# Design review: a nanobody against ribosomal protein S12

The target is 40S ribosomal protein S12 from Lygus hesperus, possibly one domain of it: MQNEQEDKQFTIDELRVVVRNSQLCNGLARGLHECVKTIDRSQGHLCILNAGLSEDNYKRVIKALCAKRNVPIVYVNSNMVLGEMVGLARLKPDGTPAKIVKCSCAVIREWGIESEARQAVSKGISASTEIFL

The starting binder, a nanobody (VHH) numbered, like the target, sequentially along the chain shown: QVQLVETGGGLVQAGGSLRLSCAASGNFYSINAMGWYRQAPGKQRELVAAIMSSGSTVYADSVQGRFTISRDNAKNAVYLQMNSLTPEDTAVYFCNAAIRLSPSSYSYERYWGQGTQVTVSS

The two are predicted to dock like this:
């Protein structure tokens, strides 16, 4: 019988859709300083945080703010994955990445257009306020 | 196609220790991250700890300093050493892994274990 492995959990591709829709409506804060301001002002709906770096200080600050403001966190593995997701990648003519500008943190301020991916993400963050991908 | 096998749960007195293990098996290219969530009756599932392929770790505030997550890449396994346990740590602990199935994909699929009960008596 199928276990809980597939229920209530979204994928990084679904997160990408949600992030892109937020970008398209100018609802995405990017980078640590913008994200801290957004969360502290209670304007954040979801924080996407790079947990792949060994430096703990920024992670501790973001986690504390998110807990205080009831903002769920999704941890991703690297600055390059997050940078690609939030549109900081440069592409070669064949569509592959030529350069990815690193990004440590992003916060969804506004969701933008509705999608099935947003429904999946919303279910996941309702089930757990901290998720790693 | 991928399975996570959990071991190490059980009953322990407050102040005691347990070590959870989780190993990934099946056909996959690489493991991006592994870790544990827990869920107590009537509560939301919460992240306990995770370790990334880079070696970087994340801990819930309630377990910081008491729990240690570590990894054995040769076995595709992750371990959670749980020290100074309290009754509030009582929950079902679920292993979770983000796994890349093929070298041609940048997507990571998520897999869950079936859960192992941890009970801490006072």
């Amino acid at each position: 019988m199928q276990n809980e492995q597939e229920d209530k959990q979204f994928t990084i591709d679904e997160l990408r859709v949600v992030v892109r829709n937020s970008q398209l409506c100018n609802g995405l804060a990017r980078g640590l300083h913008e994200c801290v301001k957004t969360i502290d002002r209670s304007q954040g709906h979801l924080c996407i945080l790079n947990a792949g770096l060994s430096e703990d200080n920024y992670k501790r600050v973001i986690k504390a703010l998110c807990a205080k403001r009831n903002v769920p966190i999704v941890y991703v593995n690297s600055n390059m994955v997050l940078g690609e997701m939030v549109g900081l990648a440069r592409l070669k003519p064949d569509g592959t990445p030529a350069k990815i500008v690193k990004c440590s943190c992003a916060v969804i301020r506004e969701w933008g257009i509705e999608s099935e991916a947003r429904q999946a993400v919303s279910k996941g963050i309702s089930a757990s306020t901290e998720i790693f991908l | 196609q991928v399975q996570l096998v959990e071991t190490g749960g059980g009953l322990v007195q407050a102040g005691g220790s347990l070590r959870l293990s989780c190993a990934a098996s099946g056909n996959f290219y690489s493991i991006n991250a592994m870790g544990w969530y827990r869920q107590a009756p009537g509560k939301q599932r919460e992240l306990v700890a995770a370790i990334m392929s880079s070696g970087s770790t994340v801990y819930a505030d309630s377990v910081q300093g008491r729990f240690t997550i570590s990894r054995d890449n040769a076995k595709n396994a992750v371990y959670l050493q749980m020290n100074s346990l309290t009754p509030e740590d009582t929950a079902v602990y679920f292993c979770n892994a983000a796994i890349r199935l093929s070298p041609s994909s940048y997507s990571y699929e998520r897999y869950w274990g079936q859960g192992t009960q941890v009970t801490v008596s006072s």

Every structure and every change in binding described here is computed by a model that scores predicted interfaces; none of it is measured.

1. It is Met52→Phe with Val58→Phe that is being evaluated, and the resulting binder is predicted to be a looser binder of the target than the starting design. Both positions are in CDR2. Met52 sits against the target's Ala51 and Asn77, and Phe52 keeps those contacts while adding Tyr75, Val76 and Phe132. Val58 rests on Tyr75, and Phe58 also reaches Lys63 and Glu130. Binder Ser56 loses its packing on Gly52. The contacts mostly grow, so they do not explain the result; the larger ring at 58 may crowd the loop, but the pair is not separated. The reference is unchanged.

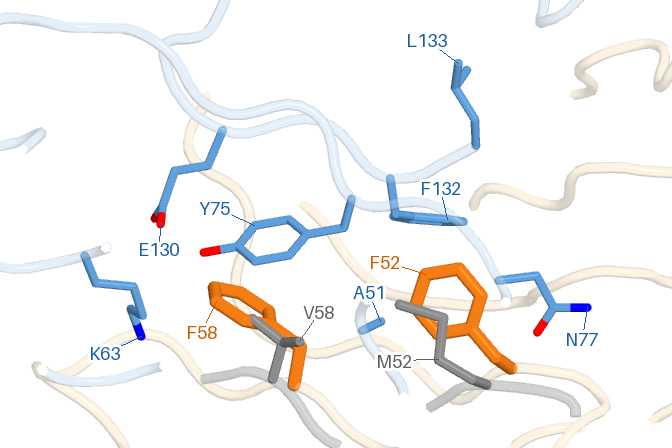
Close-up of Met52→Phe and Val58→Phe, with the old side chains gray, the new ones orange and the target's Ala51, Lys63, Tyr75, Asn77, Glu130, Phe132 and Leu133 blue. Each close-up shows one of several predicted models, with close polar atoms joined by dashes; some don't hold up in repeat predictions, and the text doesn't count them.

2. For this binder, the CDR2 trio Met52→Gly, Ser53→Thr and Ser54→Glu is predicted to hinder binding. In the reference, Met52 packs on the target's Ala51 and Asn77, Ser53 hydrogen-bonds to Asn77, and the Ser54 side chain hydrogen-bonds to the backbone of Gly52. The variant's interface is not placed reliably enough to say what replaces these. Glycine has no side chain to cover Ala51 and Asn77, which probably contributes, though three substitutions share the result. None is carried forward.

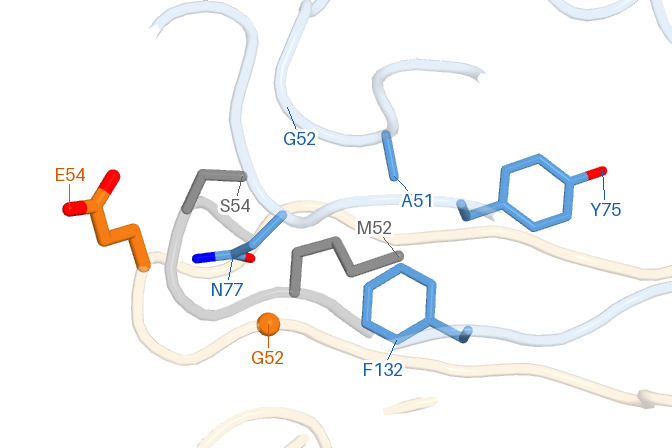
Close-up of Met52→Gly and Ser54→Glu, with the target's Ala51, Gly52, Tyr75, Asn77 and Phe132.

3. For the Ala50→Gly, Tyr111→Gly variant, the predicted strength of binding shrinks by a large margin. Ala50, in CDR2, packs on the target's Phe132. Tyr111, in CDR3, has no steady contact with the target, so any role it has is probably within the binder. The model gives no trustworthy placement for the variant. Glycine removes the small nonpolar group facing Phe132, a likely cost, but the share due to losing Tyr111 is unknown. The reference stands.

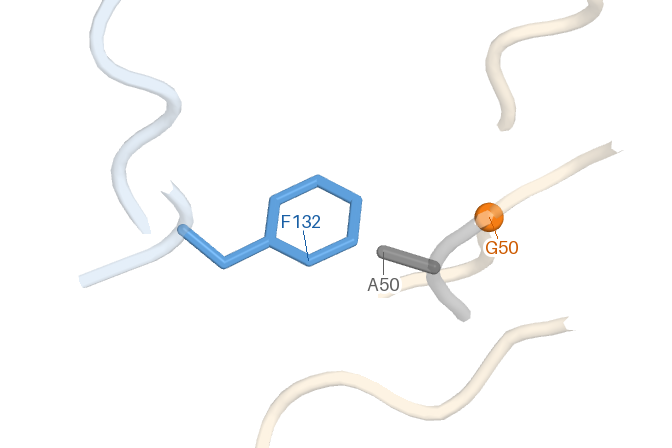
Close-up of Ala50→Gly beside the target's Phe132.

4. Our model estimates that Asn32→Lys together with Val58→Thr greatly diminishes binding. Asn32, in CDR1, packs on and hydrogen-bonds to the target's Asn77, and its side chain also hydrogen-bonds to the backbone of Leu133. Val58 packs on Tyr75. The new contacts cannot be read with confidence. A plausible inference is that polar threonine suits the Tyr75 contact less well than valine, but the new charge at 32 could matter as much. Neither substitution is kept.

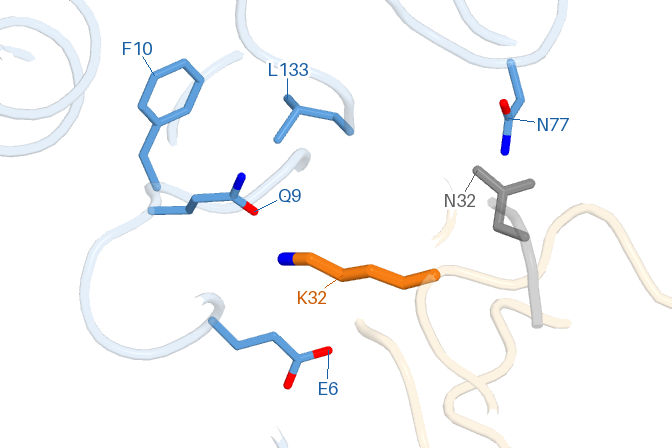
Close-up of Asn32→Lys, with the target's Glu6, Gln9, Phe10, Asn77 and Leu133.

5. It is Met52→Phe with Leu101→Arg that is being evaluated, and the resulting binder is predicted to be a far tighter binder of the target than the reference. Phe52 keeps the methionine's contacts with the target's Ala51 and Asn77 and adds Tyr75, Val76 and Phe132, while binder Ser56 gains packing on Ala51. Position 101, in CDR3, has no steady target contact before or after. The broad aromatic ring probably suits this largely nonpolar patch, although arginine's contribution is not isolated. Both substitutions enter the reference.

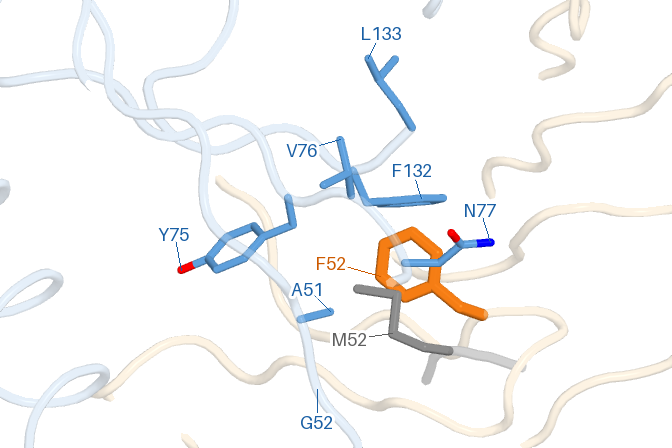
Close-up of Met52→Phe, with the target's Ala51, Gly52, Tyr75, Val76, Asn77, Phe132 and Leu133.

6. For this binder, Asn32→Gln with Tyr106→Phe is predicted to be binding-neutral. Asn32 hydrogen-bonds to the target's Asn77 and to the backbone of Leu133; Gln32 holds no steady contact. In CDR3, Tyr106 packs on Asp13 and hydrogen-bonds to Arg16, whereas Phe106, lacking the hydroxyl, only grazes Asp13. Several polar contacts vanish at little predicted cost, which suggests that they add little on balance. The reference keeps Asn32 and Tyr106.

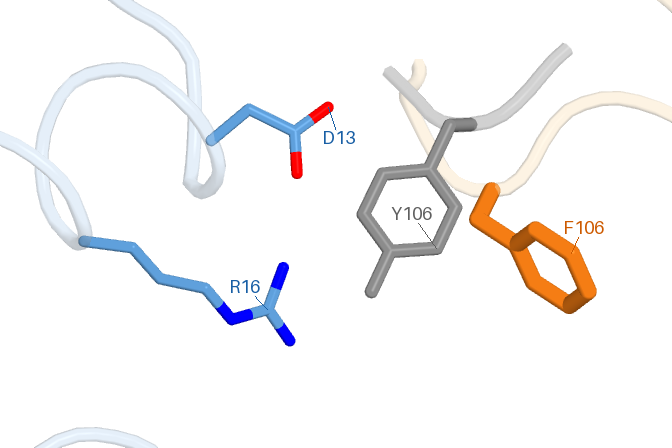
Close-up of Tyr106→Phe, with the target's Asp13 and Arg16.

7. For the Gly35→Phe, Ser56→Asp variant, the predicted strength of binding shrinks by a large margin. Gly35, in CDR1, lies just within reach of the target's Phe132, and Ser56, in CDR2, packs on Ala51 and Gly52. The variant's own contacts are too uncertain to interpret. Phenylalanine puts a large ring where there was no side chain, so crowding is a reasonable suspicion, but the aspartate is not cleared. Both are dropped.

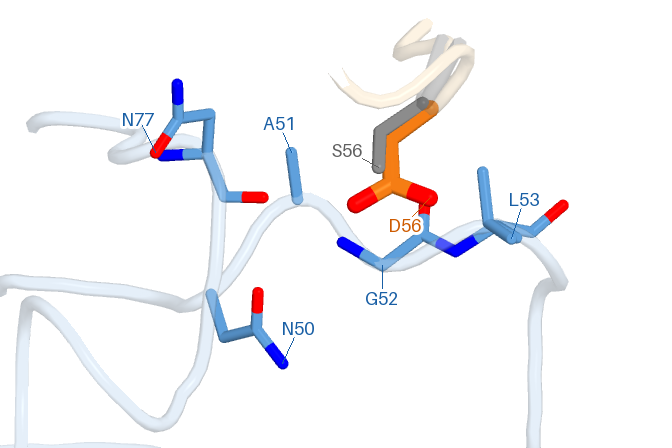
Close-up of Ser56→Asp, the variant laid onto the earlier design's pose, with the target's Asn50, Ala51, Gly52, Leu53 and Asn77.

8. Our model estimates that Asn32→Phe, Gly35→Gln and Asn96→Asp together greatly diminish binding. Asn32 hydrogen-bonds to the target's Asn77 and the Leu133 backbone, Gly35 lies close to Phe132, and Asn96, in CDR3, packs on Phe132. No dependable interface is predicted for the variant. Aspartate would set a negative charge beside the nonpolar Phe132, which may be unfavorable, though the three changes cannot be told apart. The reference is unchanged.

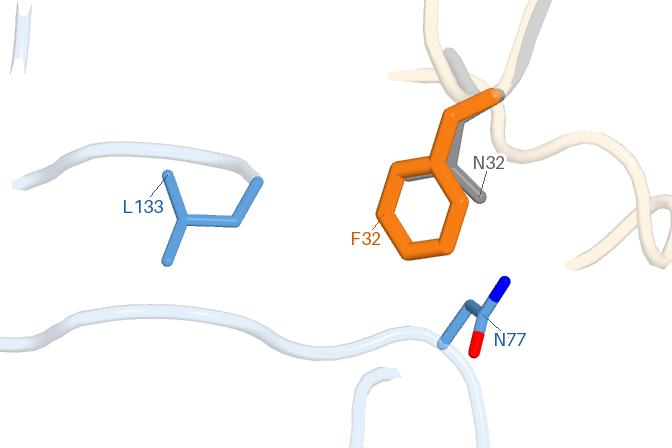
Close-up of Asn32→Phe, the variant laid onto the earlier design's pose, with the target's Asn77 and Leu133.

9. It is Ser54→Glu, Val58→Asp and Tyr106→Leu that are being evaluated, and the resulting binder is predicted to be a far looser binder of the target than the reference. Ser54 makes only slight contact with the target's Asn77, Val58 packs on Ala51 and Tyr75, and Tyr106 packs on Asp13 and hydrogen-bonds to Arg16. The model does not settle on an arrangement for the new side chains. A charged aspartate in place of valine is a poor match for a nonpolar contact and may be the main cost, but this is not isolated. Nothing is carried forward.

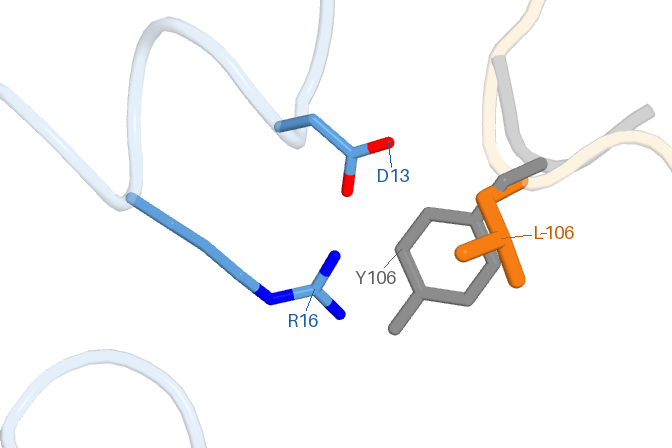
Close-up of Tyr106→Leu, the variant laid onto the earlier design's pose, with the target's Asp13 and Arg16.

10. For this binder, Ser56→Asn with Arg110→Asn is predicted to help binding. Asn56 packs on the target's Ala51 and Gly52 just as serine does. In CDR3, Arg110 packs on and hydrogen-bonds to Gln9, and its side chain hydrogen-bonds to the backbone of Phe132; Asn110 keeps all but the Gln9 hydrogen bond. Elsewhere, binder Gln44 gains packing on Ser128, and Arg45 gains a backbone-to-backbone hydrogen bond with Ala127. The shorter, uncharged residue at 110 may let the framework sit closer, though the two changes are not separated. Both join the reference.

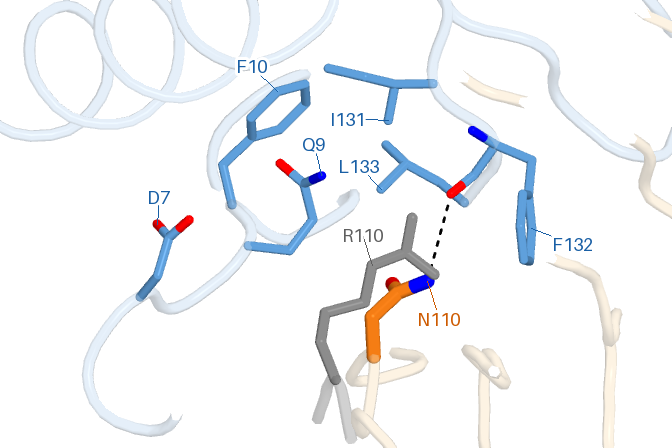
Close-up of Arg110→Asn, with the target's Asp7, Gln9, Phe10, Ile131, Phe132 and Leu133.

11. For the Ala50→Ile, Ala98→Gln variant, the predicted strength of binding shrinks by a large margin. Ala50 packs on the target's Phe132, while Ala98, in CDR3, lightly meets Phe132 and Leu133. The variant's contacts cannot be assigned with confidence. Both new side chains are much bigger than alanine, so a lack of room near Phe132 is a fair inference, without showing which one matters more. The reference retains both alanines.

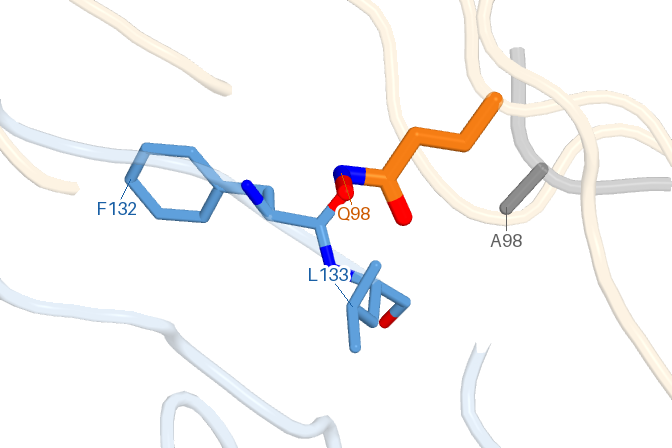
Close-up of Ala98→Gln, with the target's Phe132 and Leu133.

12. Our model estimates that Ser53→Pro, Ser54→Asp and Asn110→His together boost binding. Ser53 and Ser54 each hydrogen-bond to the target's Asn77, but Pro53 and Asp54 merely skim it, and binder Asn32 loses its contacts with Asn77 and Leu133. Asn110 packs on Gln9 and hydrogen-bonds to the Phe132 backbone; His110 gives up that hydrogen bond and packs on Gln9, Phe132 and Leu133. The aromatic histidine probably offsets the lost polar contacts, but no single change is isolated. All three join the reference.

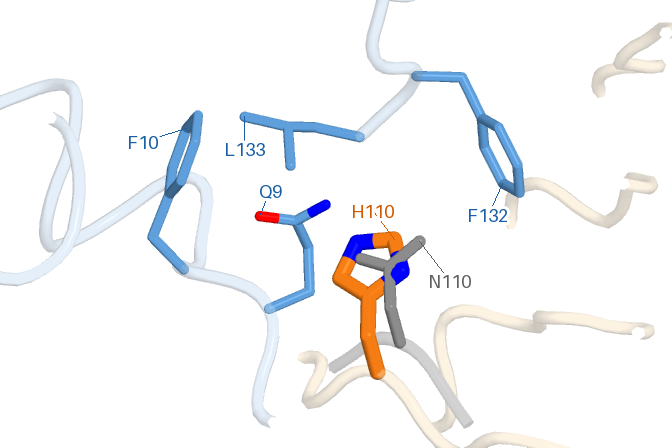
Close-up of Asn110→His, with the target's Gln9, Phe10, Phe132 and Leu133.

13. It is Asn96→Ser with His110→Arg that is being evaluated, and the resulting binder is predicted to be a looser binder of the target than the reference. Asn96 packs on the target's Phe132, which Ser96 scarcely meets. Arg110 still packs on Gln9 and Phe132 and hydrogen-bonds to the Phe132 backbone, but loses Leu133. Serine is smaller than asparagine and probably covers Phe132 less well; how much the arginine adds to the loss is unclear. Asn96 and His110 stay.

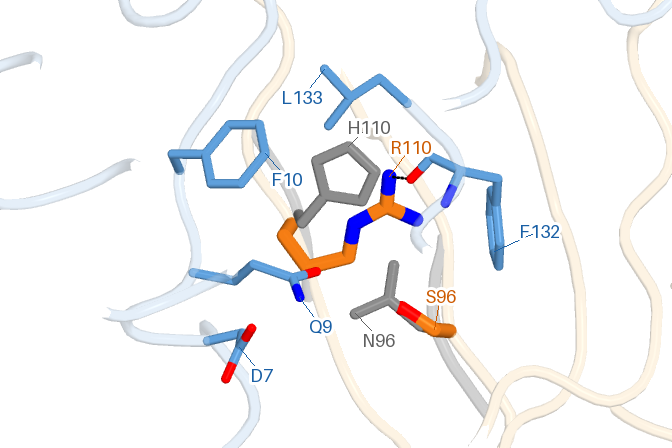
Close-up of His110→Arg and Asn96→Ser, with the target's Asp7, Gln9, Phe10, Phe132 and Leu133.

14. For this binder, Phe52→Pro with Asn56→Ser is predicted to hinder binding severely. Phe52 packs on the target's Ala51, Tyr75, Val76 and Asn77; Pro52 touches only Asn77 and Phe132. Asn56 packs on Gly52, while Ser56 has just faint contacts. Binder Asn32 regains a hydrogen bond to Asn77 and Val58 gains Phe132, but Tyr37, Leu47 and Asn96 all lose their packing on Phe132. Losing the broad aromatic ring at 52 is the likeliest cause, with some doubt left by the second change. The reference is unchanged.

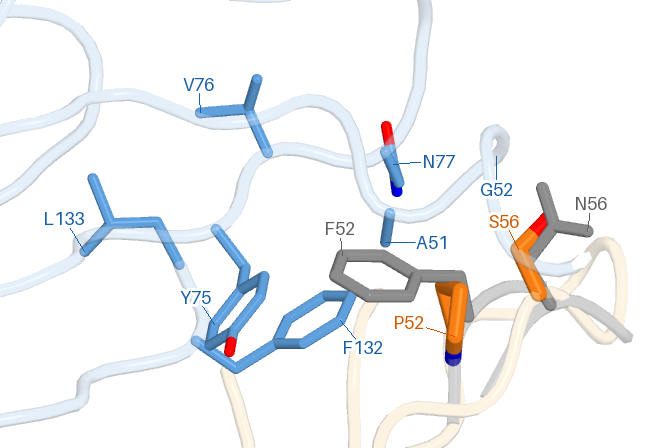
Close-up of Phe52→Pro and Asn56→Ser, with the target's Ala51, Gly52, Tyr75, Val76, Asn77, Phe132 and Leu133.

15. For the Asp54→Glu, Ser107→Gly variant, the predicted strength of binding persists. Asp54 only brushes the target's Asn77, whereas Glu54 hydrogen-bonds to it. In CDR3, Ser107 and Gly107 both make marginal contact with Asp13. The added hydrogen bond brings no predicted gain, perhaps because it is worth little on balance. The reference keeps Asp54 and Ser107.

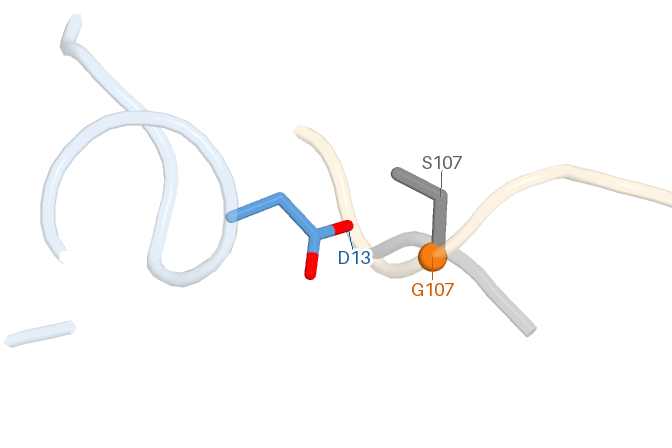
Close-up of Ser107→Gly beside the target's Asp13.

The best design overall is therefore the variant from paragraph 12, predicted to bind far more tightly than the starting design. It carries Met52→Phe, Ser53→Pro, Ser54→Asp, Ser56→Asn, Leu101→Arg and Arg110→His: QVQLVETGGGLVQAGGSLRLSCAASGNFYSINAMGWYRQAPGKQRELVAAIFPDGNTVYADSVQGRFTISRDNAKNAVYLQMNSLTPEDTAVYFCNAAIRRSPSSYSYEHYWGQGTQVTVSS

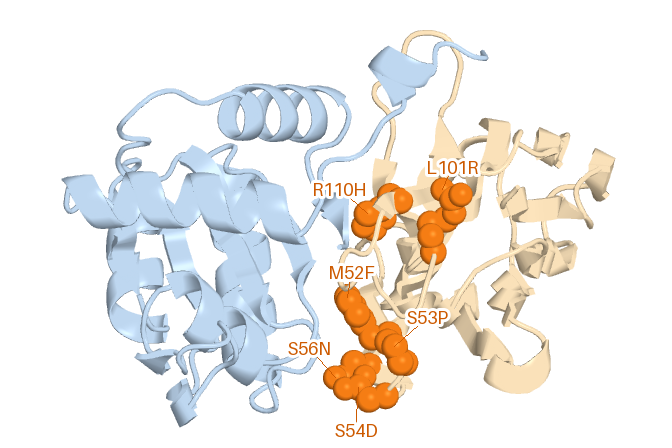
The whole complex, with the target pale blue, the binder pale orange and the side chains that differ from the start shown as orange spheres.

What the predictions favor for this target is a binder built around Phe132. Binder Tyr37, Leu47, Ala50, Asn96 and His110 all pack on it, and Phe52 covers the neighboring patch of Ala51, Tyr75, Val76 and Asn77. Position 52 favors a broad aromatic side chain; glycine and proline there both accompany losses. Position 50 appears to need alanine, since smaller and larger residues each come with a large drop. Position 58 favors valine over phenylalanine, threonine or aspartate, and position 35 seems best left as glycine. Asparagine looks preferable at 96, and histidine is the best residue tried at 110. Most of these preferences come from paired or triple changes, so they remain provisional.

Around this center, the framework adds polar anchors: Asp61 forms a salt bridge with the target's Lys63, Arg45 forms one with Asp7, and the Gln44 side chain hydrogen-bonds to the backbone of Ser126. These are never varied here, so their worth is untested. Hydrogen bonds to Asn77 and Arg16 look dispensable. What to avoid is bulk or charge pressed against Phe132, and trading nonpolar cover for polar contacts at the rim.